# Minibinder substitutions against a CHAD domain-containing protein

The target is a CHAD domain-containing protein from the TACK group.

Target sequence: MQQAKELALSVQKDPGPRVKPRDLSDPILRRRYNKVVRKLGSKITSELPIVREDPSKVEELHVVRRDCKQLRYVLEMSEFSRPPKPLVTLRSWQDLLGTIRDHDVMIEYLRGLRKSAEIQVALNTEIENRSKNYRKFVEVSGENPVSRFVAKP

Starting binder: MSAADLTIDRDGDFLAGLARLDPRRKLALFHDADGPPADTVGVYLMSSELPDPPPEELTIDQFREAAEETDDPLLKELIERFLAAIDEAQ

Backbone model:
């Protein structure tokens, strides 16, 4: 109830805009938008080392995927004259993270089936493909585009 | 006015609701039926006229309660439309 009431009433005090899209001319609104962007960027920055160091952190990787999608949508909801560099990188990560998620979903499904030689071959194929795409994600995520997130108009 | 400015976008099991409530308020809502936790809505209210936004995650039940608690008809409509989109994804 209190969280729902907080959403309904929402009360605030915070300075510090970092992003200047055309539809954010109001300095207080710009400050709020930048706070959301920085919070999502901070979440991704704190999560990324955990998943890059350990391929078995499956659920944690999909939290990263979710947070990246949220940040991408927040960045896209403002009109930039050209996409900021973090947005371009997040879009490219989305394809790869989505492919890894598809592998993880299929692996879980196959592990729930009655064992057979055919199921085991399919399972091993998915695990191998997941590993290839995970290694690619570790490669491309060596630079964290949101760690220095201050959008410039 | 709010209905004209609401966008609901779907990317697989991921659902985004993006709204300009008025010139001084923007709202971003997120739900992922496939991701942890699947029973929550991400909520990002950006307002020049309101204090700090509420916690950024609500359960679906808490999100429904927000529609019942608010006196803002635009917010109520947006919440109800996003809830309907969540139900359709199931």
């Amino acid at each position: 109830m209190q969280q729902a009431k907080e959403l309904a009433l929402s009360v605030q005090k915070d300075p510090g805009p970092r992003v200047k899209p055309r539809d954010l001319s109001d300095p207080i609104l710009r400050r709020r938008y930048n706070k959301v962007v920085r919070k999502l960027g901070s979440k991704i920055t704190s999560e990324l080392p955990i998943v890059r160091e350990d391929p078995s952190k499956v659920e944690e990787l999909h939290v990263v995927r979710r947070d990246c999608k949220q940040l991408r949508y927040v960045l896209e909801m403002s009109e930039f004259s050209r996409p900021p560099k973090p947005l371009v990188t997040l879009r490219s990560w989305q394809d790869l993270l989505g492919t890894i998620r598809d592998h993880d979903v299929m692996i879980e499904y196959l592990r729930g089936l009655r064992k057979s030689a055919e199921i085991q071959v399919a399972l091993n194929t998915e695990i191998e493909n997941r590993s290839k795409n995970y290694r690619k994600f570790v490669e491309v995520s060596g630079e964290n585009p949101v760690s220095r997130f201050v959008a410039k108009p | 006015m709010s209905a004209a400015d609401l966008t609901i976008d779907r990317d697989g099991d991921f659902l985004a609701g993006l709204a300009r409530l008025d010139p001084r308020r923007k709202l971003a809502l997120f739900h992922d039926a496939d991701g942890p936790p699947a029973d929550t809505v991400g909520v990002y209210l950006m307002s020049s006229e309101l204090p700090d936004p509420p916690p950024e995650e609500l359960t679906i039940d808490q999100f429904r309660e927000a529609a019942e608690e608010t006196d803002d008809p635009l917010l109520k409509e947006l919440i109800e439309r996003f809830l309907a989109a969540i139900d359709e994804a199931q």

All structures and binding effects here are computed predictions, plausible perhaps, but not measured.

## Trial 1: valine, lysine and arginine in place of Leu18, Arg24 and Glu69

In the starting binder, strand residue Leu18 rests on target Tyr73 and Met77, loop residue Arg24 pairs with target Asp26, and helical Glu69 grazes target Met1.

The modelled interaction gets stronger, making this the baseline. The binder shifts, Val18 keeps only target Met77, Lys24 forms no salt bridge, and Arg69 has no steady partner. These losses do not explain the gain.

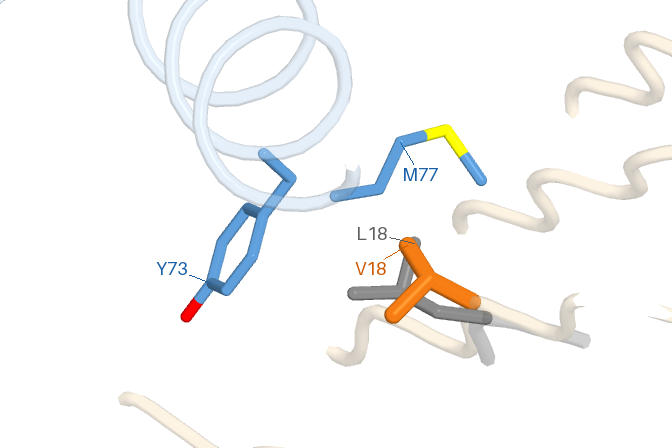
Valine (orange) in place of Leu18 (gray), with target Tyr73 and Met77 (blue). The close-ups each come from a single predicted structure, whose polar contacts are dashed; only those that persist from model to model count as bonds in the text.

## Trial 2: tyrosine in place of Arg20, glutamate in place of Pro51 and Pro55

Strand residue Arg20 salt-bridges target Asp23 and hydrogen-bonds to target Met77's backbone. In a binder loop, Pro51 brushes target Arg32 and Pro55 meets target Lys39.

The modelled interaction weakens. In a shifted pose, Tyr20 keeps the backbone bond and meets target Pro21, Glu51 makes a backbone hydrogen bond with target Arg32, and Glu55 touches target Val36 and Lys39. Losing two prolines may loosen the loop.

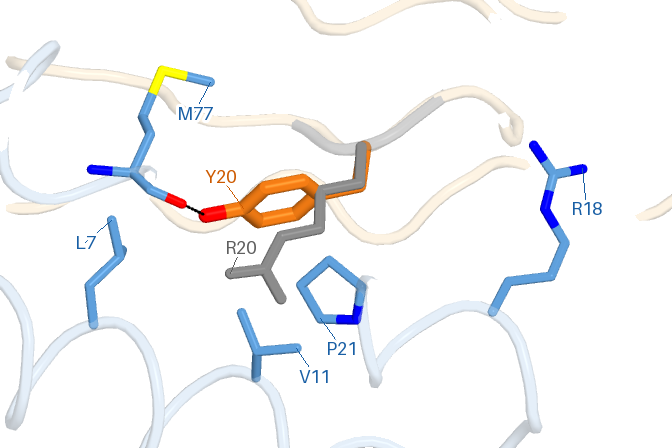
Tyrosine in place of Arg20, old binder overlaid on the new pose, with target Pro21 and Met77.

## Trial 3: glycine, phenylalanine and tyrosine in place of Ala16, Tyr44 and Pro55

On the binder's strands, Ala16 touches target Tyr73, while Tyr44 contacts target Val36 and hydrogen-bonds to target Gln70. Pro55 meets target Lys39.

The modelled interaction becomes much weaker, with no reliable placement. Glycine may destabilize its strand, and phenylalanine lacks tyrosine's hydrogen-bonding hydroxyl.

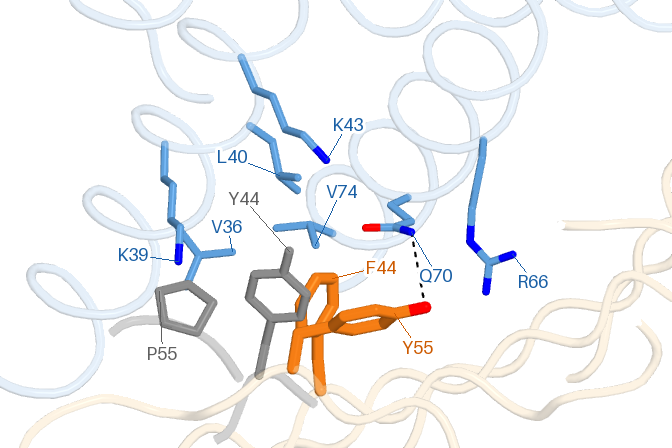
Phenylalanine and tyrosine in place of Tyr44 and Pro55, with target Val36, Lys39 and Gln70.

## Trial 4: isoleucine, leucine and asparagine in place of Ala19, Arg20 and Pro51

Binder Ala19 and Pro51 only skim the target, whereas Arg20 engages target Asp23 and Met77.

A much weaker modelled interaction follows. Ile19 and Asn51 contribute little contact, and Leu20 just grazes target Asp23. Leucine's inability to replace arginine's polar bonds is a plausible cause.

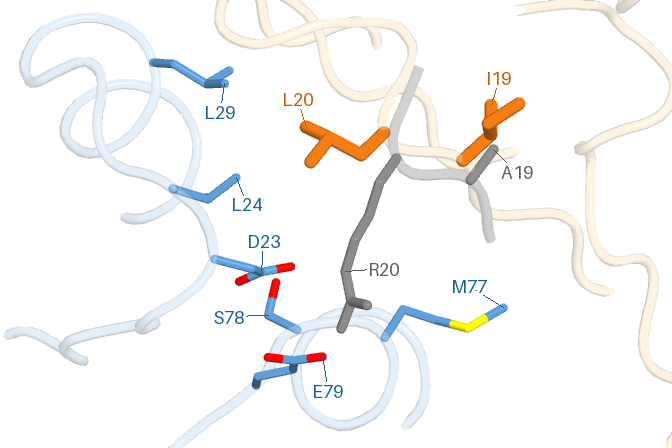
Leucine and isoleucine in place of Arg20 and Ala19, with target Asp23 and Met77.

## Trial 5: tyrosine, aspartate and glutamate in place of Arg20, Gly42 and Pro51

Binder Arg20 bonds to target Asp23 and Met77, strand residue Gly42 has no steady partner, and Pro51 brushes target Arg32.

The modelled interaction strengthens, and all three substitutions join the baseline. Tyr20 lies against target Val19 and Met77, retaining the backbone bond. Asp42 hydrogen-bonds to target Gln70, and Glu51 makes no lasting contact. Trial 2 shares Tyr20 and Glu51, so the difference probably reflects adding Asp42, keeping Pro55, or both.

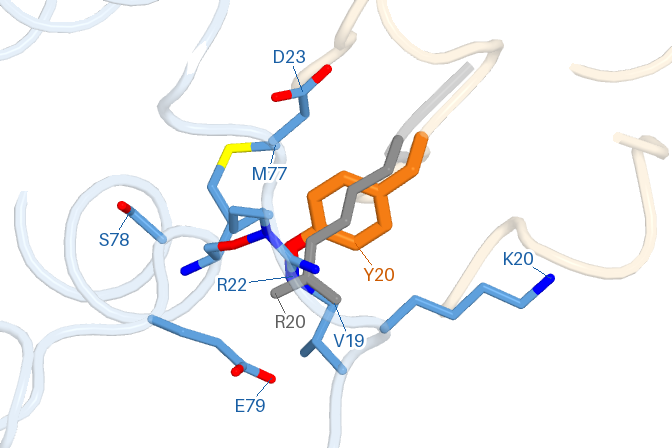
Tyrosine in place of Arg20, with target Val19, Asp23 and Met77.

## Trial 6: arginine, glutamine and tyrosine in place of Lys24, Phe30 and Pro37

Strand residue Phe30 nestles among target Gln70, Tyr73 and Val74. Binder loop residues Lys24 and Pro37 make only glancing contact.

The modelled interaction weakens sharply, and no dependable pose emerges. Polar glutamine probably covers this largely hydrophobic patch poorly.

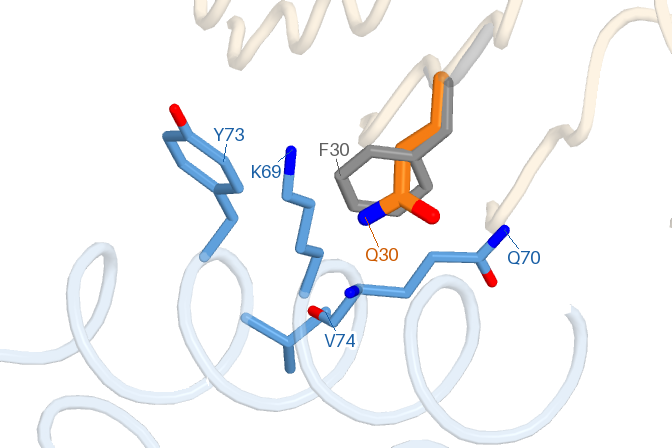
Glutamine in place of Phe30, overlaid on the baseline pose, with target Gln70, Tyr73 and Val74.

## Trial 7: leucine, arginine and valine in place of Ala19, Tyr44 and Ser48

Binder Ala19 grazes target Met77, Tyr44 contacts target Val36, Leu40 and Gln70, and loop residue Ser48 meets target Ile28 and Leu29.

The modelled interaction is far weaker. Arg44 still bonds to target Gln70 but trades target Leu40 for Val74, which binder Phe30 loses. Val48 adds target Asp26, and Leu19 has no steady partner. A charge among hydrophobic residues may be costly.

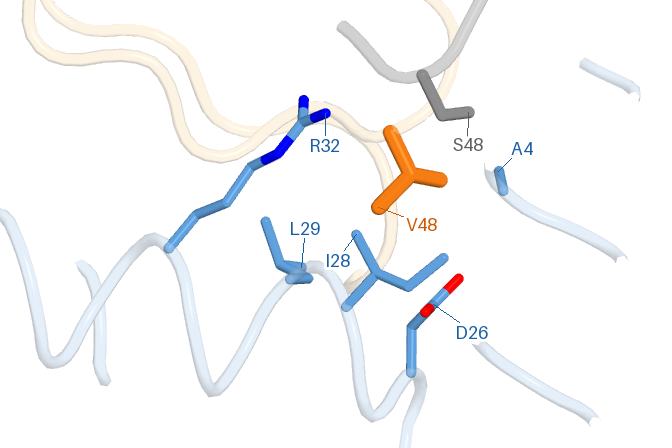
Valine in place of Ser48, with target Asp26, Ile28 and Leu29.

## Trial 8: glutamine in place of Asp9 and Lys26, alanine in place of Phe14

On the binder's strands, Asp9 hydrogen-bonds to target Tyr73, Phe14 covers target Lys69, Gln70 and Tyr73, and Lys26 touches target Leu29 and Met77.

The modelled interaction gets much weaker. In a different pose, Gln9 meets target Met77, Gln26 bonds to target Arg32's backbone, and Ala14 keeps only target Tyr73. Losing both ring and hydrogen bond probably unseats the sheet.

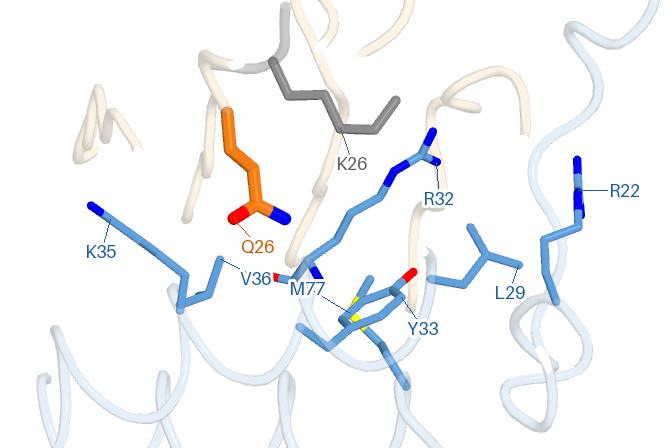
Glutamine in place of Lys26, with target Leu29, Arg32 and Met77.

## Trial 9: asparagine, glutamate and serine in place of Phe30, Asp34 and Asp52

Binder Phe30 covers the patch around target Val74. Loop residue Asp34 touches target His62 and pairs with target Arg101, while Asp52 skims target Arg32.

The result is a far weaker modelled interaction, with uncertain placement. Glutamate preserves the charge, so losing the aromatic ring seems the likelier cause.

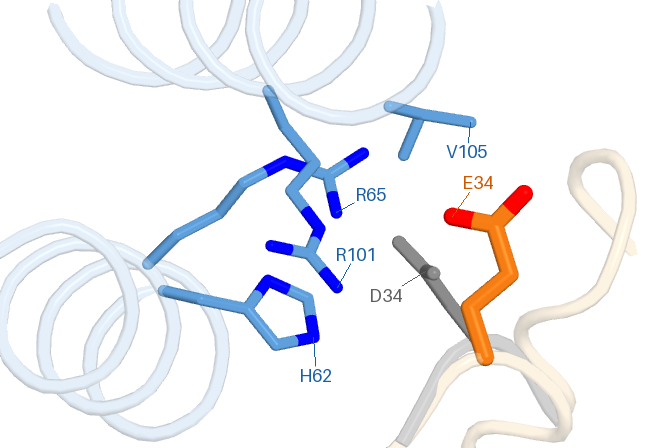
Glutamate in place of Asp34, overlaid on the baseline pose, with target His62 and Arg101.

## Trial 10: leucine, valine and asparagine in place of Ala16, Lys26 and Tyr44

Binder Ala16 meets target Tyr73, Lys26 spans target Leu29 and Met77, and Tyr44 reaches target Val36, Leu40 and Gln70.

The modelled interaction weakens greatly. The binder shifts: Leu16 retains target Tyr73, but binder Asp9 loses it. Val26 keeps only target Met77, and Asn44 only target Val36. Both are probably too short to span their sites.

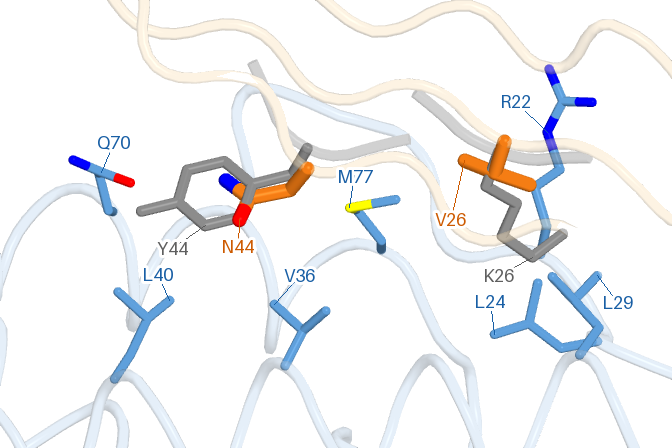
Valine and asparagine in place of Lys26 and Tyr44, with target Leu29, Val36 and Met77.

## Trial 11: phenylalanine in place of Tyr44, valine in place of Met46 and Ser48

Strand residue Met46 sits among target Arg32, Tyr33, Val36 and Met77. Binder Tyr44 bonds to target Gln70, and Ser48 touches target Ile28 and Leu29.

Here the modelled interaction is much weaker. In a shifted pose, Phe44 packs without the hydrogen bond, Val46 loses target Val36 and Met77, and Val48 trades target Ile28 for a backbone bond with target Arg32. Valine probably lacks methionine's reach.

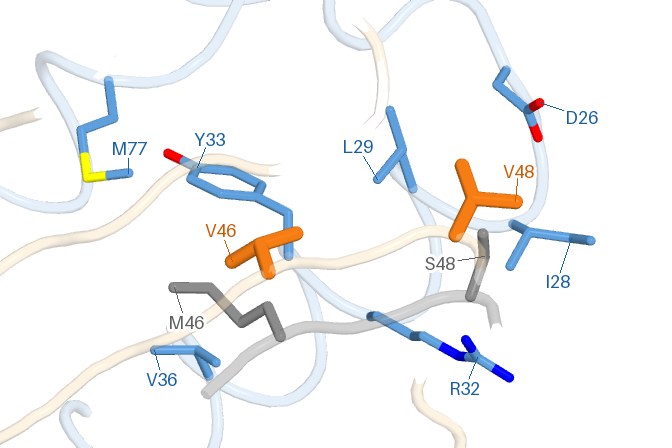
Valine in place of Met46 and Ser48, with target Leu29, Tyr33 and Met77.

## Trial 12: arginine, isoleucine and leucine in place of Tyr20, Tyr44 and Asp52

Binder Tyr20 contacts target Val19 and Met77, Tyr44 bridges target Val36, Leu40 and Gln70, and Asp52 brushes target Arg32.

The modelled interaction weakens markedly. Arg20 regains target Asp23 but loses tyrosine's contacts, Ile44 keeps only target Val36, and Leu52 has no steady partner. Lost packing and hydrogen bonds at both tyrosine sites probably contribute.

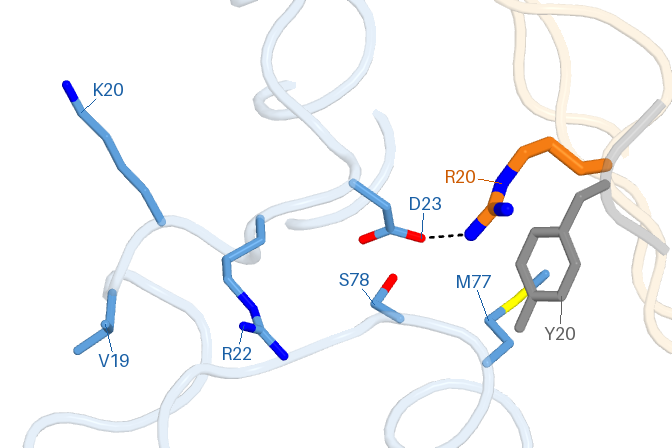
Arginine in place of Tyr20, with target Val19, Asp23 and Met77.

## Trial 13: arginine, phenylalanine and proline in place of Lys24, Tyr44 and Asp52

Binder Lys24 and Asp52 are peripheral, whereas Tyr44 hydrogen-bonds to target Gln70 and rests on target Val36 and Leu40.

The modelled interaction gets weaker. The pose shifts, Phe44 retains only target Val36, and binder Arg24 and Pro52 make little contact. The missing hydroxyl may matter, though proline could also reshape the loop.

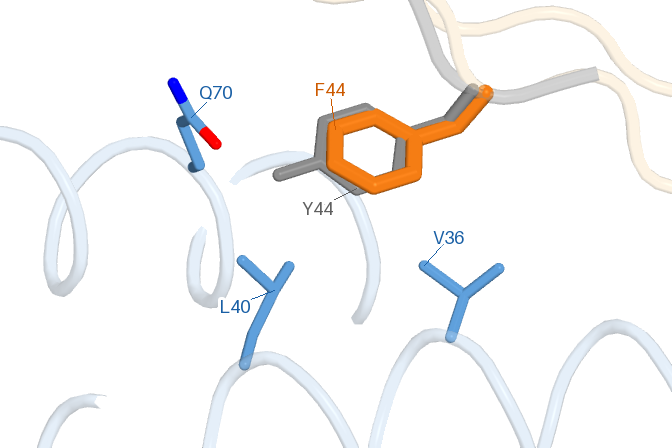
Phenylalanine in place of Tyr44, with target Val36, Leu40 and Gln70.

## Trial 14: leucine, aspartate and glutamine in place of Phe14, Ala19 and Asp42

Binder Phe14 covers target Lys69, Gln70 and Tyr73, Ala19 skims target Met77, and Asp42 bonds to target Gln70.

A far weaker modelled interaction results. Leu14 keeps only target Lys69, Asp19 has no steady partner, and Gln42 touches target Gln70 without bonding. Reduced contact along this target helix is a likely cause.

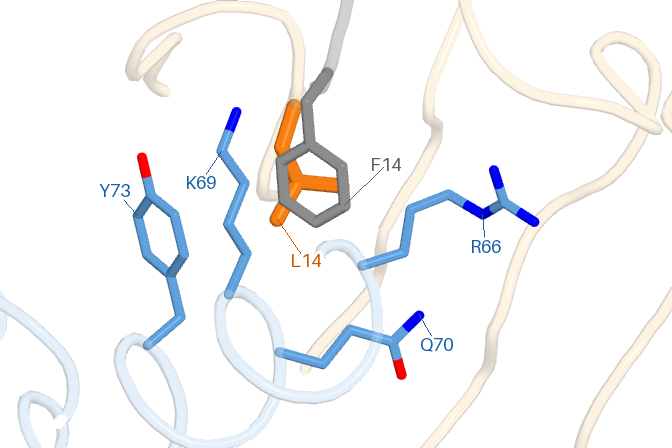
Leucine in place of Phe14, with target Lys69, Gln70 and Tyr73.

## Trial 15: glutamate in place of Asp5 and Asp52, glutamine in place of Met46

Both binder aspartates lie in loops with little or no target contact. Met46 fits among target Arg32, Tyr33, Val36 and Met77.

The modelled interaction becomes far weaker, leaving no trustworthy pose. The acidic substitutions are conservative, so suspicion falls on glutamine, similar to methionine in size but polar.

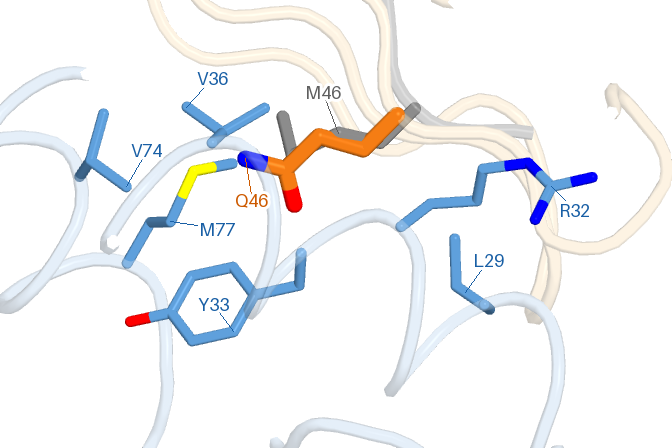
Glutamine in place of Met46, overlaid on the baseline pose, with target Tyr33, Val36 and Met77.

## Trial 16: leucine in place of Phe14, serine in place of Ala19 and Pro36

Binder Phe14 lies across target Lys69, Gln70 and Tyr73, Ala19 grazes target Met77, and loop residue Pro36 bonds through its backbone to target Arg66.

The modelled interaction weakens. Leu14 keeps target Lys69 but turns toward target His62, Arg65 and Arg66. Binder Ser19 stays marginal, and Ser36 loses the bond. Leucine may imitate the ring poorly, and serine may loosen the loop.

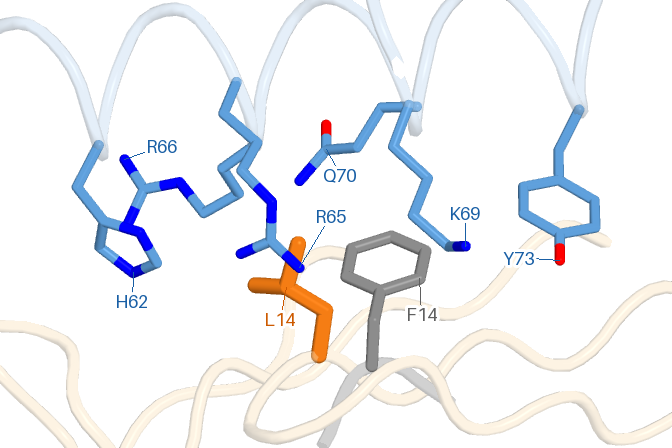
Leucine in place of Phe14, with target His62, Arg66 and Tyr73.

## Trial 17: glutamate, tyrosine and methionine in place of Tyr20, Phe30 and Tyr44

Binder Tyr20 meets target Val19 and Met77, while Phe30 and Tyr44 both contact target Gln70 and nearby hydrophobic residues.

The modelled interaction is much weaker. With no credible pose, contacts cannot distinguish the cost of losing two rings from that of adding a hydroxyl to the third.

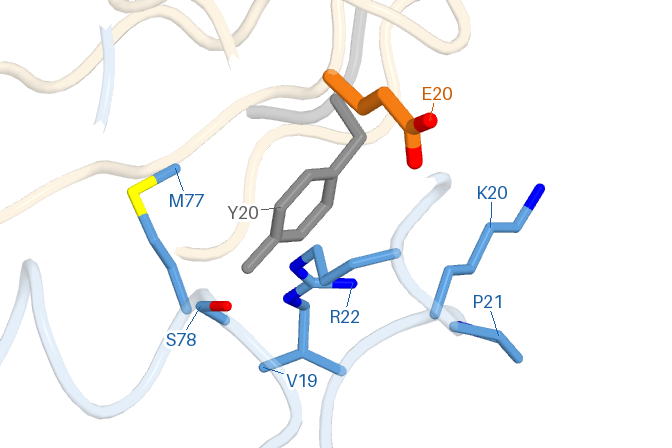
Glutamate in place of Tyr20, overlaid on the baseline pose, with target Val19 and Met77.

## Trial 18: leucine, lysine and alanine in place of Phe30, Tyr44 and Ser48

Binder Phe30 covers target Gln70, Tyr73 and Val74, Tyr44 reaches target Val36, Leu40 and Gln70, and Ser48 meets target Ile28 and Leu29.

The modelled interaction weakens greatly, and placement is unresolved. Removing two rings while putting charge beside hydrophobic residues probably disrupts the central packing.

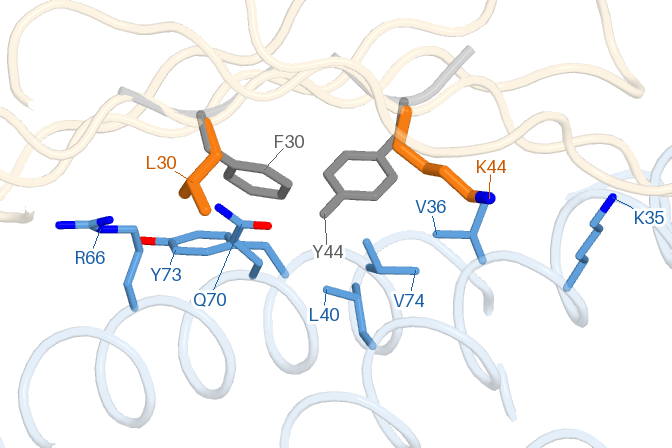
Leucine and lysine in place of Phe30 and Tyr44, overlaid on the baseline pose, with target Val36, Gln70 and Tyr73.

## The resulting design and what the predictions favor

The best design comes from trial 5 and carries Val18, Tyr20, Lys24, Asp42, Glu51 and Arg69. Its modelled interaction is far stronger than the starting binder's.

Final binder: MSAADLTIDRDGDFLAGVAYLDPKRKLALFHDADGPPADTVDVYLMSSELEDPPPEELTIDQFREAAERTDDPLLKELIERFLAAIDEAQ

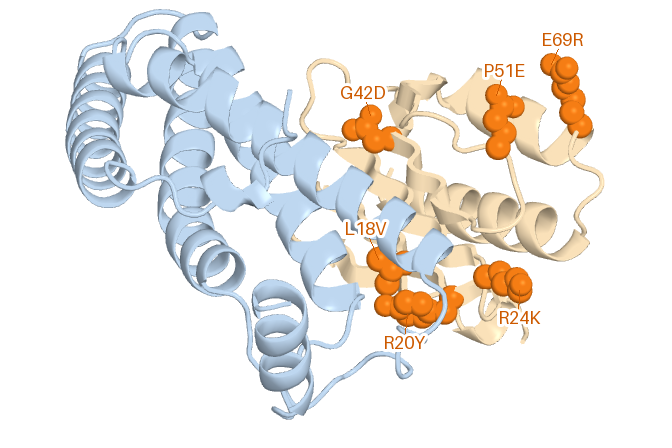
The final complex, with the target pale blue, the binder pale orange and substituted side chains as orange spheres.

The predictions favor a binder sheet that lays large side chains against the target's helices: Phe14 and Phe30 around target Gln70 and Tyr73, Tyr44 on target Val36 and Leu40, and long, nonpolar Met46 between target Tyr33 and Met77. Binder Val18, Tyr20 and Lys26 also pack around target Met77.

The favored design adds polar partners: Asp42 and Tyr44 for target Gln70, Asp9 for target Tyr73, and Asp11, Asp32 and Asp34 for the target's positive Lys69, Arg66 and Arg101.

The predictions disfavor replacing the binder's phenylalanines at 14 and 30, removing the ring or hydroxyl at 44, and putting a short or polar residue at 46. Because substitutions come in groups, each single-position preference remains an inference.